The target is a DUF3293 domain-containing protein from Burkholderiales.

Target sequence: MRIDVRNPALAELYKAFGAETCVFITACNPNGVLLSDGENLKLQEQLLRELGVRSLDYLPGEGKHPTGNWPGEPSFLVFGLSLEAAKTLGRRFHQNAVVWCGSDAIPQLLILR

Starting antibody Fv, numbered sequentially along each chain (H: marks heavy-chain residues, L: light-chain residues, and target residues have no prefix): VH: EVKLHQSGAELVNPGASVKISCKAPGYTYDYDFTEWVKQRPGHGLEWIGEIDDDDGLTNYNEKFKDKATFTADTSSNTAYMQLSSLTSDDSAVYYCAKLGAQYWGQGTTVTVSS VL: DIELTQSPSSMYASLGERVTITCKASQDIDNFLNWFQQKPGKSPKTLIYHANKLKDGVPSRFSGSGSGQDYSLIISSLEFEDMGIYYCLQDLALPFTFGGGTKLELK

The predicted pose of the binder on its target:
């Protein structure tokens, strides 16, 4: 998934999940501070519980930094959140950014700080 | 019914600190964050903030960031809120809650003497 | 901050009446709205979550409706034990915020 480039595969996923929005999000490494894999697993489990209590559909994934200097982060592609709900979810887990996509299937980097 | 158990009432002097505990029963694991809420007569309910009991991630309402400090002890399923530099405005009932799991503690009354 | 305005602030109603309490948000909150009941001297008790979902163990005379900015709690036939104060809470955006409450008293 690339920022500002229409993603046809994402448009197909919208049909499969009956959704018009998605957010690519992680709970790993809050505030951009690298944590151990064990600490990040606990945070990811907490994010998963938040998705579950809201009955949200998701797919697992991995986020990579554009420069290649940042280790990959386990992530979720979450469907059906409004823009504001997606931003709030990222802020609750102290993420610096999330990748949002509306119905046009063009991903956007949203800065949360 | 699942309930959170809070520590007992506190009577304290101005300028002091208090620490309120909130214990979840061991069989009720499906909790995301522990939420903390303040209630004063005539002022309704105010969200103070939250802590992830497992790894200490916190979010504070800006209004309370210099007043409240959250900690947790995962081995005992207990979250804590410390209130510092107490004034009469801090006299209230304080609740913990698991809003995602939809249950509340019984409340802890804090009274700051004159 | 998202402001929640509850109406009415207080009301009297008779046993068996249909009671409607409203909660208006300052912006669209996308059904991230919860309803609580608080009886005198007791902690709040969750009635409705996600605007219209009834918590297990809550009597079916309680229901929630609404969308966007406008939400309602409905008691289809008031019973004696329903006296108390009712609050709404939005959990869309930080900080989470409560409505001012609606005091329901028997006539």
């Amino acid at each position: 998934m690339r920022i500002d480039v229409r993603n046809p595969a994402l448009a197909e996923l919208y049909k499969a999940f009956g959704a018009e929005t998605c957010v690519f999000i992680t709970a790993c490494n809050p505030n951009g501070v690298l944590l151990s894999d064990g600490e990040n697993l606990k945070l990811q489990e907490q994010l998963l519980r938040e998705l579950g209590v809201r009955s949200l559909d998701y797919l697992p994934g991995e986020g990579k930094h554009p420069t290649g200097n940042w280790p990959g982060e386990p992530s979720f592609l979450v469907f059906g959140l409004s823009l504001e709900a997606a931003k709030t979810l990222g802020r609750r887990f102290h993420q610096n950014a999330v990748v949002w996509c509306g119905s046009d299937a063009i991903p956007q980097l949203l800065i949360l700080r | 019914e699942v309930k959170l158990h809070q520590s007992g009432a506190e009577l304290v002097n101005p300028g002091a600190s208090v620490k309120i505990s909130c214990k979840a029963p061991g069989y009720t694991y499906d909790y995301d964050f522990t939420e903390w809420v303040k209630q004063r007569p005539g002022h309704g309910l105010e969200w103070i903030g939250e802590i992830d009991d497992d790894d200490g991630l916190t979010n504070y309402n800006e209004k309370f960031k210099d007043k409240a400090t959250f900690t947790a002890d995962t081995s005992s399923n207990t979250a804590y809120m410390q209130l510092s530099s107490l004034t009469s405005d801090d006299s209230a009932v304080y609740y913990c809650a698991k809003l995602g799991a939809q249950y509340w503690g019984q409340g802890t009354t804090v009274t700051v003497s004159s | 901050d998202i402001e929640l305005t509850q109406s009415p602030s207080s009301m009297y109603a008779s046993l068996g009446e249909r009671v409607t309490i409203t909660c208006k948000a300052s912006q669209d909150i996308d059904n991230f709205l919860n309803w609580f009941q608080q009886k005198p001297g007791k902690s709040p008790k969750t009635l409705i979550y996600h605007a219209n979902k009834l918590k297990d163990g809550v009597p079916s005379r309680f229901s929630g409706s609404g969308s966007g900015q406008d939400y309602s709690l409905i008691i289809s036939s008031l019973e004696f034990e329903d006296m108390g104060i009712y609050y709404c809470l939005q959990d869309l955006a930080l900080p989470f915020t409560f409505g001012g409450g609606t005091k329901l008293e028997l006539k």

All structures and outcomes here come from computed predictions of the interface, not from measured affinities.

The first mutant carries glycine in place of H:Asp32 and tyrosine in place of H:Leu57. The aspartate, in CDR-H1, makes a backbone hydrogen bond to Gln46 and lies near the target's Glu50. The leucine, in CDR-H2, rests against Pro30, Leu43, Phe93 and His94. Predicted binding is reduced relative to the starting design, which remains the incumbent, the best design so far. The model cannot place the mutant reliably, so neither replacement can be singled out.

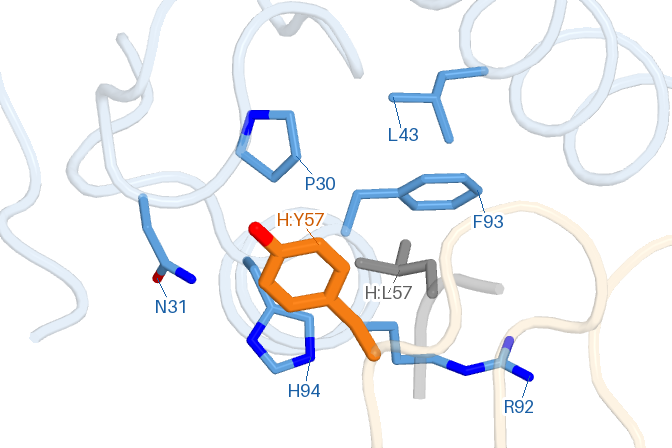
Tyrosine in place of H:Leu57 near Pro30, Leu43, Phe93 and His94, with the old side chain gray, the new one orange and target residues blue. These views use one predicted model apiece and draw its polar contacts as dashes; the text counts only contacts that most of the models share.

Next comes aspartate in place of H:Thr58, whose backbone hydrogen-bonds to His94. Predicted binding is essentially unchanged, and the incumbent stays. The bond survives, as a backbone bond often can when the side chain changes, and H:Phe33 picks up a contact with Gln46.

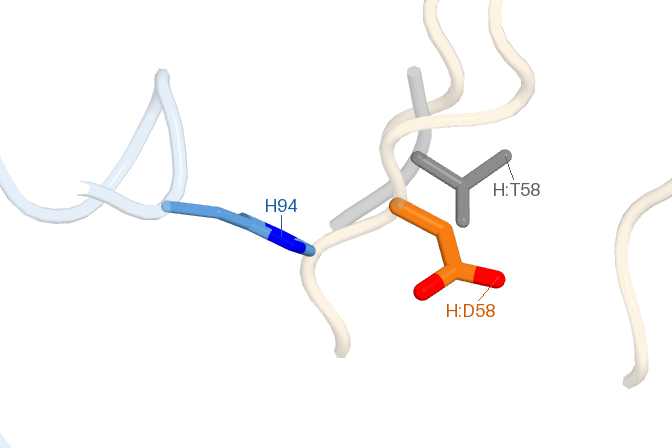
Aspartate in place of H:Thr58, beside His94.

Tryptophan in place of H:Leu57 puts the largest side chain against the mostly hydrophobic patch around Pro30 and Phe93. This mutant is expected to be a weaker binder, and its position on the target is uncertain. The rigid indole may be too bulky for the space leucine occupies.

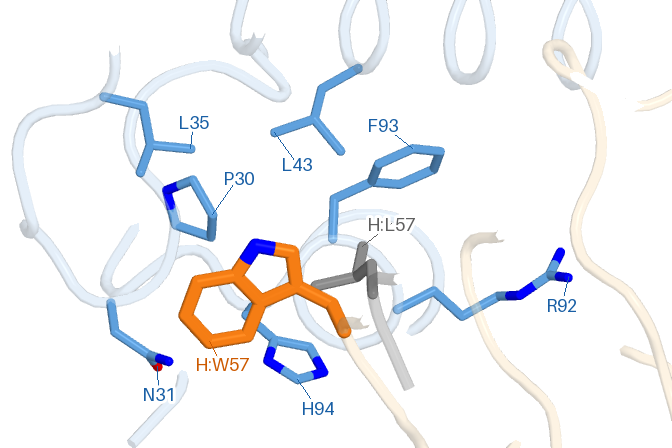
Tryptophan in place of H:Leu57, among Pro30, Leu43, Phe93 and His94.

Glycine in place of H:Asp32, the residue beside Gln46 and the target's Glu50, now appears alone. The modelled interface improves, and this mutant becomes the incumbent. Glycine only grazes Gln46 and Arg49, while neighbouring H:Phe33 now reaches Glu50. Relief of repulsion between two carboxylates probably outweighs the lost hydrogen bond. The result also points to the tyrosine as the liability in the first mutant.

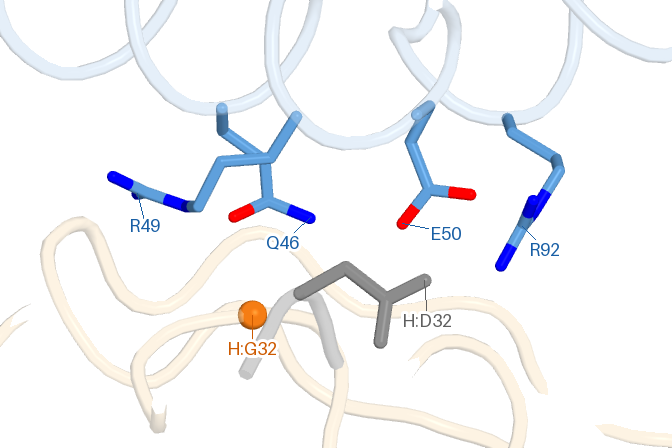
Glycine in place of H:Asp32, near the target's Gln46, Arg49 and Glu50.

On this background, aspartate in place of H:Tyr31, which leans on Arg49, is paired with tyrosine in place of H:Leu57 at the Pro30 patch. Predicted binding is sharply reduced, and no dependable pose emerges. Disturbing two packing contacts at once may be more than this interface can absorb.

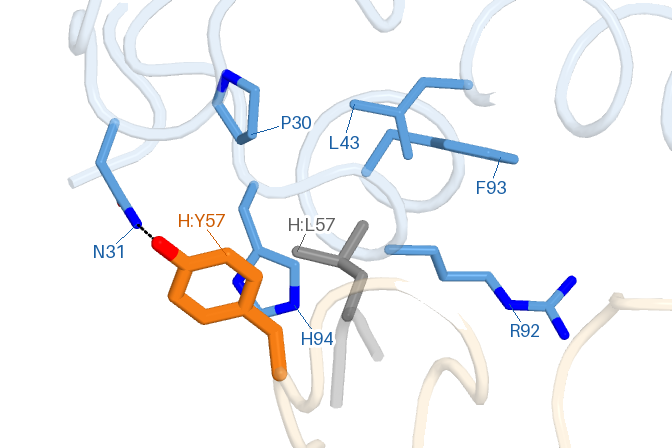
Tyrosine in place of H:Leu57, with Pro30, Leu43, Phe93 and His94.

Another mutant has arginine in place of H:Gly32 and tyrosine in place of H:Phe33. The glycine lies just within reach of Gln46 and Arg49, and the phenylalanine touches the target's Gln46, Glu50, Arg92 and Phe93. The modelled interface deteriorates badly, leaving the binding mode unclear. Arginine could be repelled by Arg49, or the added hydroxyl could crowd a snug site, but the pair does not separate these possibilities.

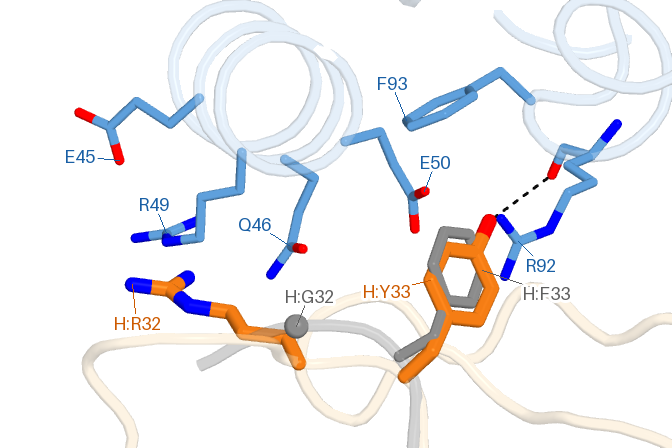
Arginine in place of H:Gly32 and tyrosine in place of H:Phe33, near Gln46, Arg49, Glu50, Arg92 and Phe93 of the target.

Methionine in place of H:Leu57 offers Pro30, Leu43, Phe93 and His94 an unbranched hydrophobic side chain. Predicted binding is reduced. Methionine keeps three of those partners but misses Leu43. H:Asn52 is not involved in this mutant.

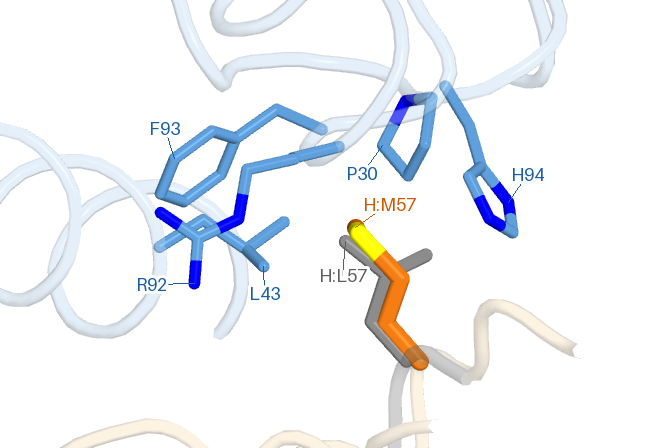
Methionine in place of H:Leu57, facing Pro30, Leu43, Phe93 and His94.

Isoleucine in place of H:Glu50, which forms a salt bridge with Arg92, comes together with tyrosine in place of H:Leu57 beside Pro30. The mutant is expected to be a much weaker binder, and the model finds no convincing placement. Isoleucine cannot pair with arginine's charge, a plausible cost, though the tyrosine may share the blame.

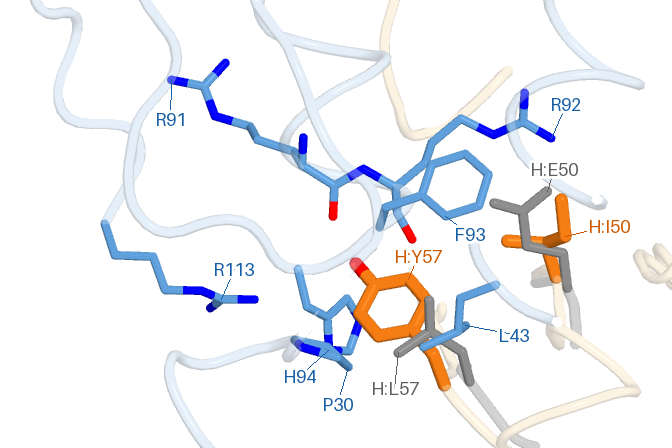
Isoleucine in place of H:Glu50 and tyrosine in place of H:Leu57, laid onto the earlier design's pose near Pro30, Arg92, Phe93 and His94.

Threonine in place of H:Phe33 changes only the ring that spans the target's Gln46, Glu50, Arg92 and Phe93. Predicted binding is greatly reduced, with no trustworthy pose. A small polar side chain presumably cannot supply the broad surface that phenylalanine presents to Arg92 and Phe93.

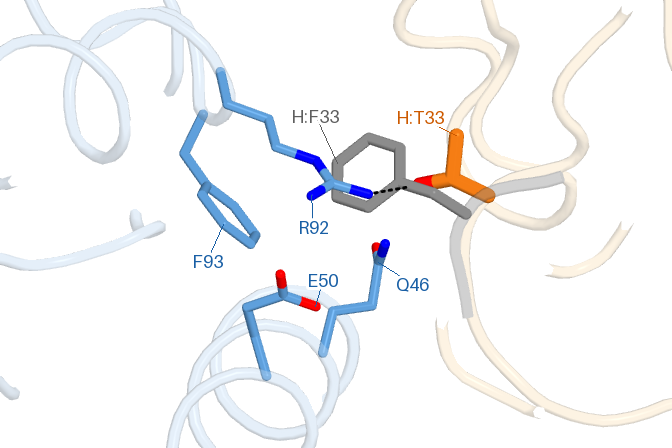
Threonine in place of H:Phe33, near the target's Gln46, Glu50, Arg92 and Phe93.

Aspartate in place of H:Thr58, the backbone partner of His94, returns with H:Gly32 present. Predicted binding is again about the same, and the replacement is not kept. The hydrogen bond persists, while H:Phe33 slips away from the target's Glu50. The side chain at position 58 seems to matter little.

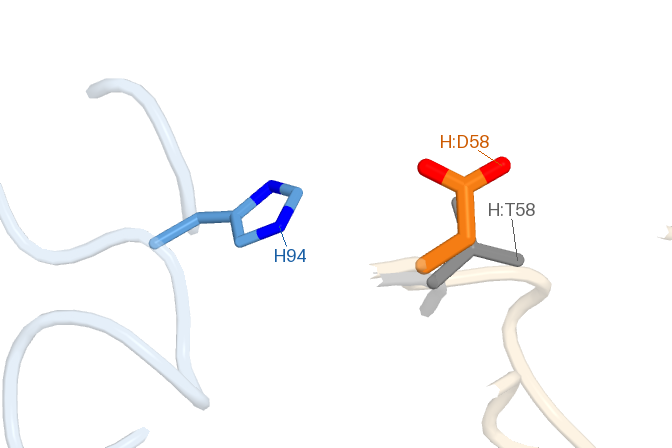
Aspartate in place of H:Thr58, next to His94.

The next mutant combines serine in place of H:Tyr31, which lies against Arg49, with serine in place of L:Asp91, the CDR-L3 residue that forms a salt bridge with Arg54. The modelled interface deteriorates. H:Ser31 hydrogen-bonds to Arg49, but L:Ser91 scarcely reaches Arg54. The missing charge pair is a likely cause, although the tyrosine's packing disappears at the same time.

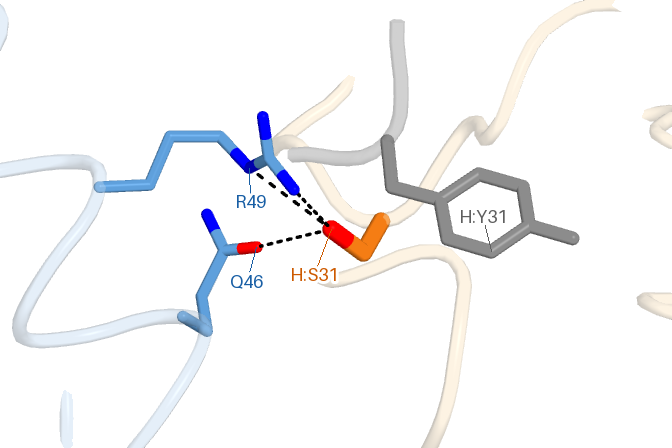
Serine in place of H:Tyr31, near Gln46 and Arg49.

Asparagine in place of H:Asp52 swaps an acid for an amide at a CDR-H2 position that rests against Gln46. Predicted binding is greatly improved, making this the new incumbent. Both H:Asn52 and H:Asp54 now hydrogen-bond to Gln46. Farther away, L:Tyr49 meets Val53 and L:His50 hydrogen-bonds to Arg54, while H:Phe33 loses the target's Glu50 and H:Leu57 loses Phe93. An amide can donate hydrogen bonds as well as accept them, and it removes one charge from a very acidic loop. Both effects may help the antibody settle along the target's helix.

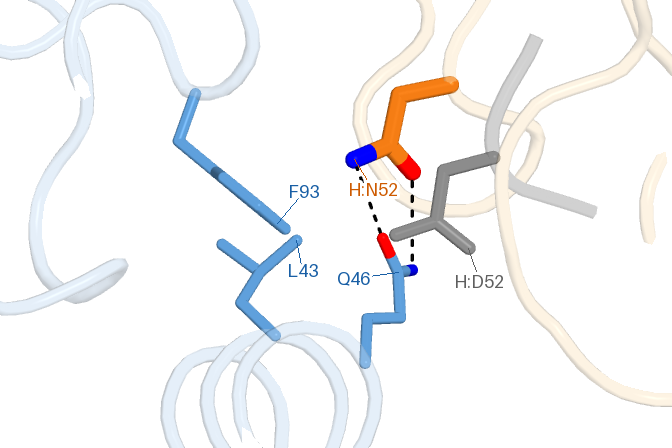
Asparagine in place of H:Asp52, with Leu43, Gln46 and Phe93.

Phenylalanine goes in place of H:Leu57, which by now touches just Pro30 and His94. This mutant is expected to be a weaker binder. The ring keeps both partners, and L:Lys53 loses contact with Arg54 elsewhere. The local contacts do not explain the decline.

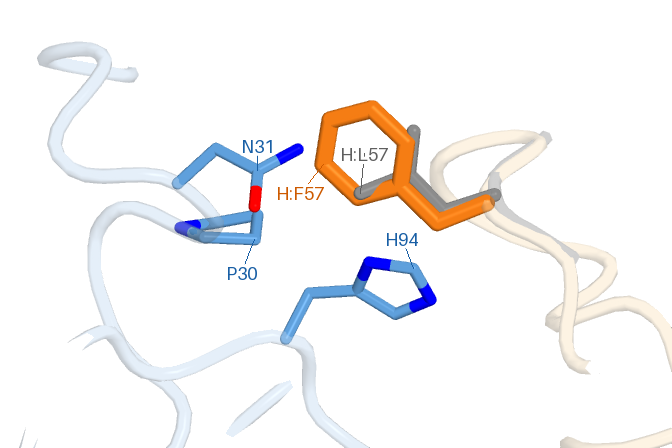
Phenylalanine in place of H:Leu57, near Pro30, Asn31 and His94.

Asparagine in place of H:Gly100 accompanies tyrosine in place of L:Phe32. The glycine, in CDR-H3, only brushes the target's Glu50 and Val53, and the phenylalanine, in CDR-L1, sits against Arg54 and Ala85. The modelled interface improves, and both replacements enter the incumbent. H:Asn100 hydrogen-bonds to Glu50 and L:Tyr32 preserves the ring's contacts, although L:Lys53 comes off Arg54. The new bond is an appealing explanation, but neither replacement is tested alone.

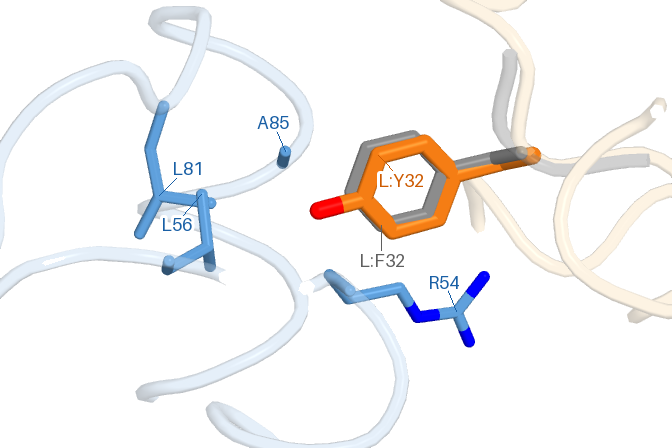
Tyrosine in place of L:Phe32, near Arg54, Leu81 and Ala85.

Glutamine in place of H:Glu50 keeps the shape of Arg92's salt-bridge partner while removing its charge. Predicted binding is strongly reduced. Glutamine still hydrogen-bonds to Arg92, and H:Asn59 loses its bond to His94. This position appears to need the negative charge itself: an acid-to-amide swap that suits the site facing Gln46 is costly opposite an arginine.

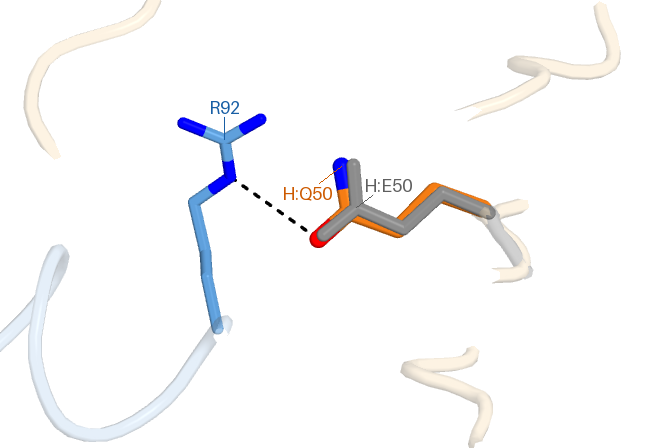
Glutamine in place of H:Glu50, facing Arg92.

In the light chain, asparagine in place of L:Tyr32, which covers Arg54 and Ala85, joins phenylalanine in place of L:Tyr49, a framework residue on Val53. The modelled interface deteriorates. L:Phe49 still contacts Val53, but L:Asn32 hardly touches Arg54, which loses both its hydrogen bond with L:His50 and its salt bridge with L:Asp91. The ring at position 32 may hold the arginine in place for those partners, though the second replacement could contribute.

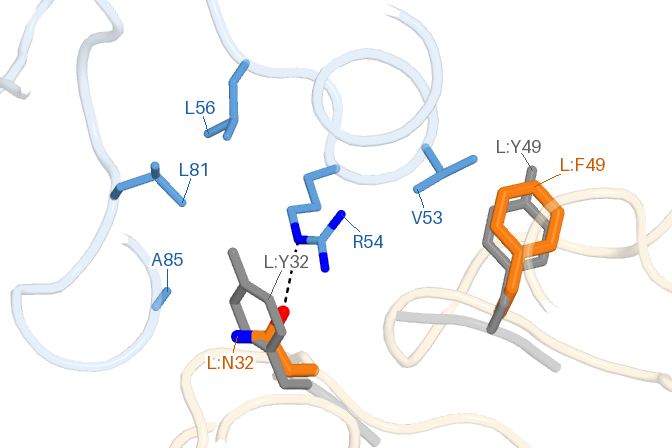
Asparagine in place of L:Tyr32 and phenylalanine in place of L:Tyr49, around Val53, Arg54 and Ala85.

Aspartate in place of H:Tyr31 and tyrosine in place of H:Leu57 are paired again, now that H:Tyr31 makes a backbone hydrogen bond to Arg49 and H:Leu57 touches Pro30 and His94. Predicted binding is roughly unchanged, so the incumbent stands. H:Asp31 only skims Gln46 and Arg49, whereas H:Tyr57 keeps leucine's partners and adds Asn31. H:Asp55 also gains Pro30, and H:Asn100 gains Val53. This pair was very costly earlier, so the replacements adopted since may have made the interface more tolerant.

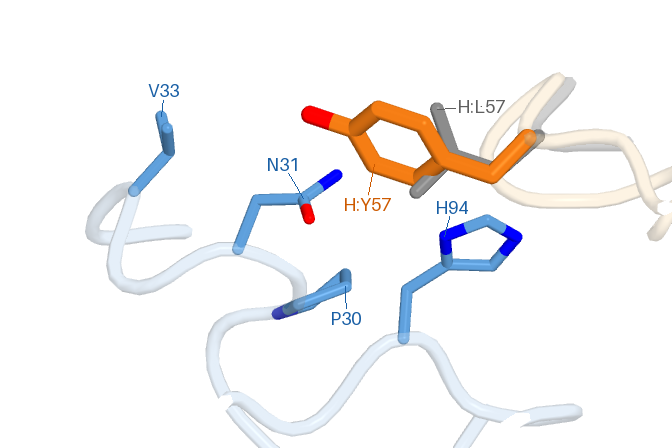
Tyrosine in place of H:Leu57, beside Pro30, Asn31, Val33 and His94.

The best design overall carries H:Gly32, H:Asn52, H:Asn100 and L:Tyr32. Its interface is modelled with confidence, and it is expected to be a much stronger binder than the starting antibody.

Final sequences: VH: EVKLHQSGAELVNPGASVKISCKAPGYTYDYGFTEWVKQRPGHGLEWIGEINDDDGLTNYNEKFKDKATFTADTSSNTAYMQLSSLTSDDSAVYYCAKLNAQYWGQGTTVTVSS VL: DIELTQSPSSMYASLGERVTITCKASQDIDNYLNWFQQKPGKSPKTLIYHANKLKDGVPSRFSGSGSGQDYSLIISSLEFEDMGIYYCLQDLALPFTFGGGTKLELK

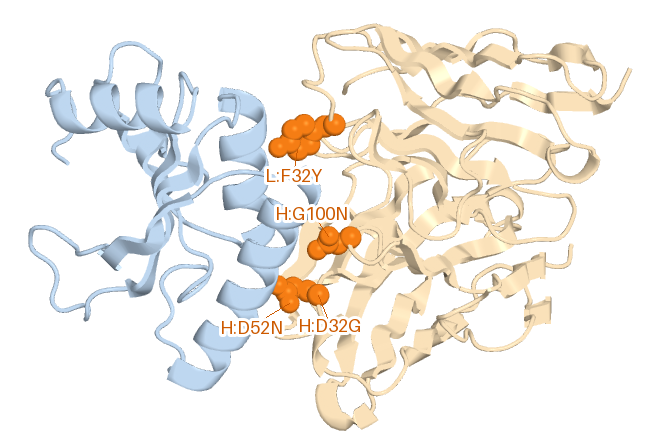
The whole final complex, with the target pale blue, the binder pale orange and the side chains that differ from the start as orange spheres.

The predictions favor a binder that surrounds two target arginines with acids and aromatic rings. Arg92 takes salt bridges from H:Glu35 and H:Glu50, with packing from H:Phe33, L:Leu94 and L:Phe96. Arg54 takes a salt bridge from L:Asp91, a hydrogen bond from L:His50 and a ring at L:32. Neutralizing H:Glu50 or shrinking H:Phe33 carries a large predicted penalty, and mutants that strip the acid or the ring from Arg54 also fare worse.

Around the target's Gln46 and Glu50, the predictions favor less negative charge: glycine at H:32, asparagine above all at H:52, and probably asparagine at H:100. Against Pro30 and His94, leucine is the safest choice at H:57. Methionine, phenylalanine and tryptophan each reduce predicted binding, and tyrosine is tolerated only alongside H:Asp31 in the improved design. H:58 binds through its backbone and accepts either threonine or aspartate.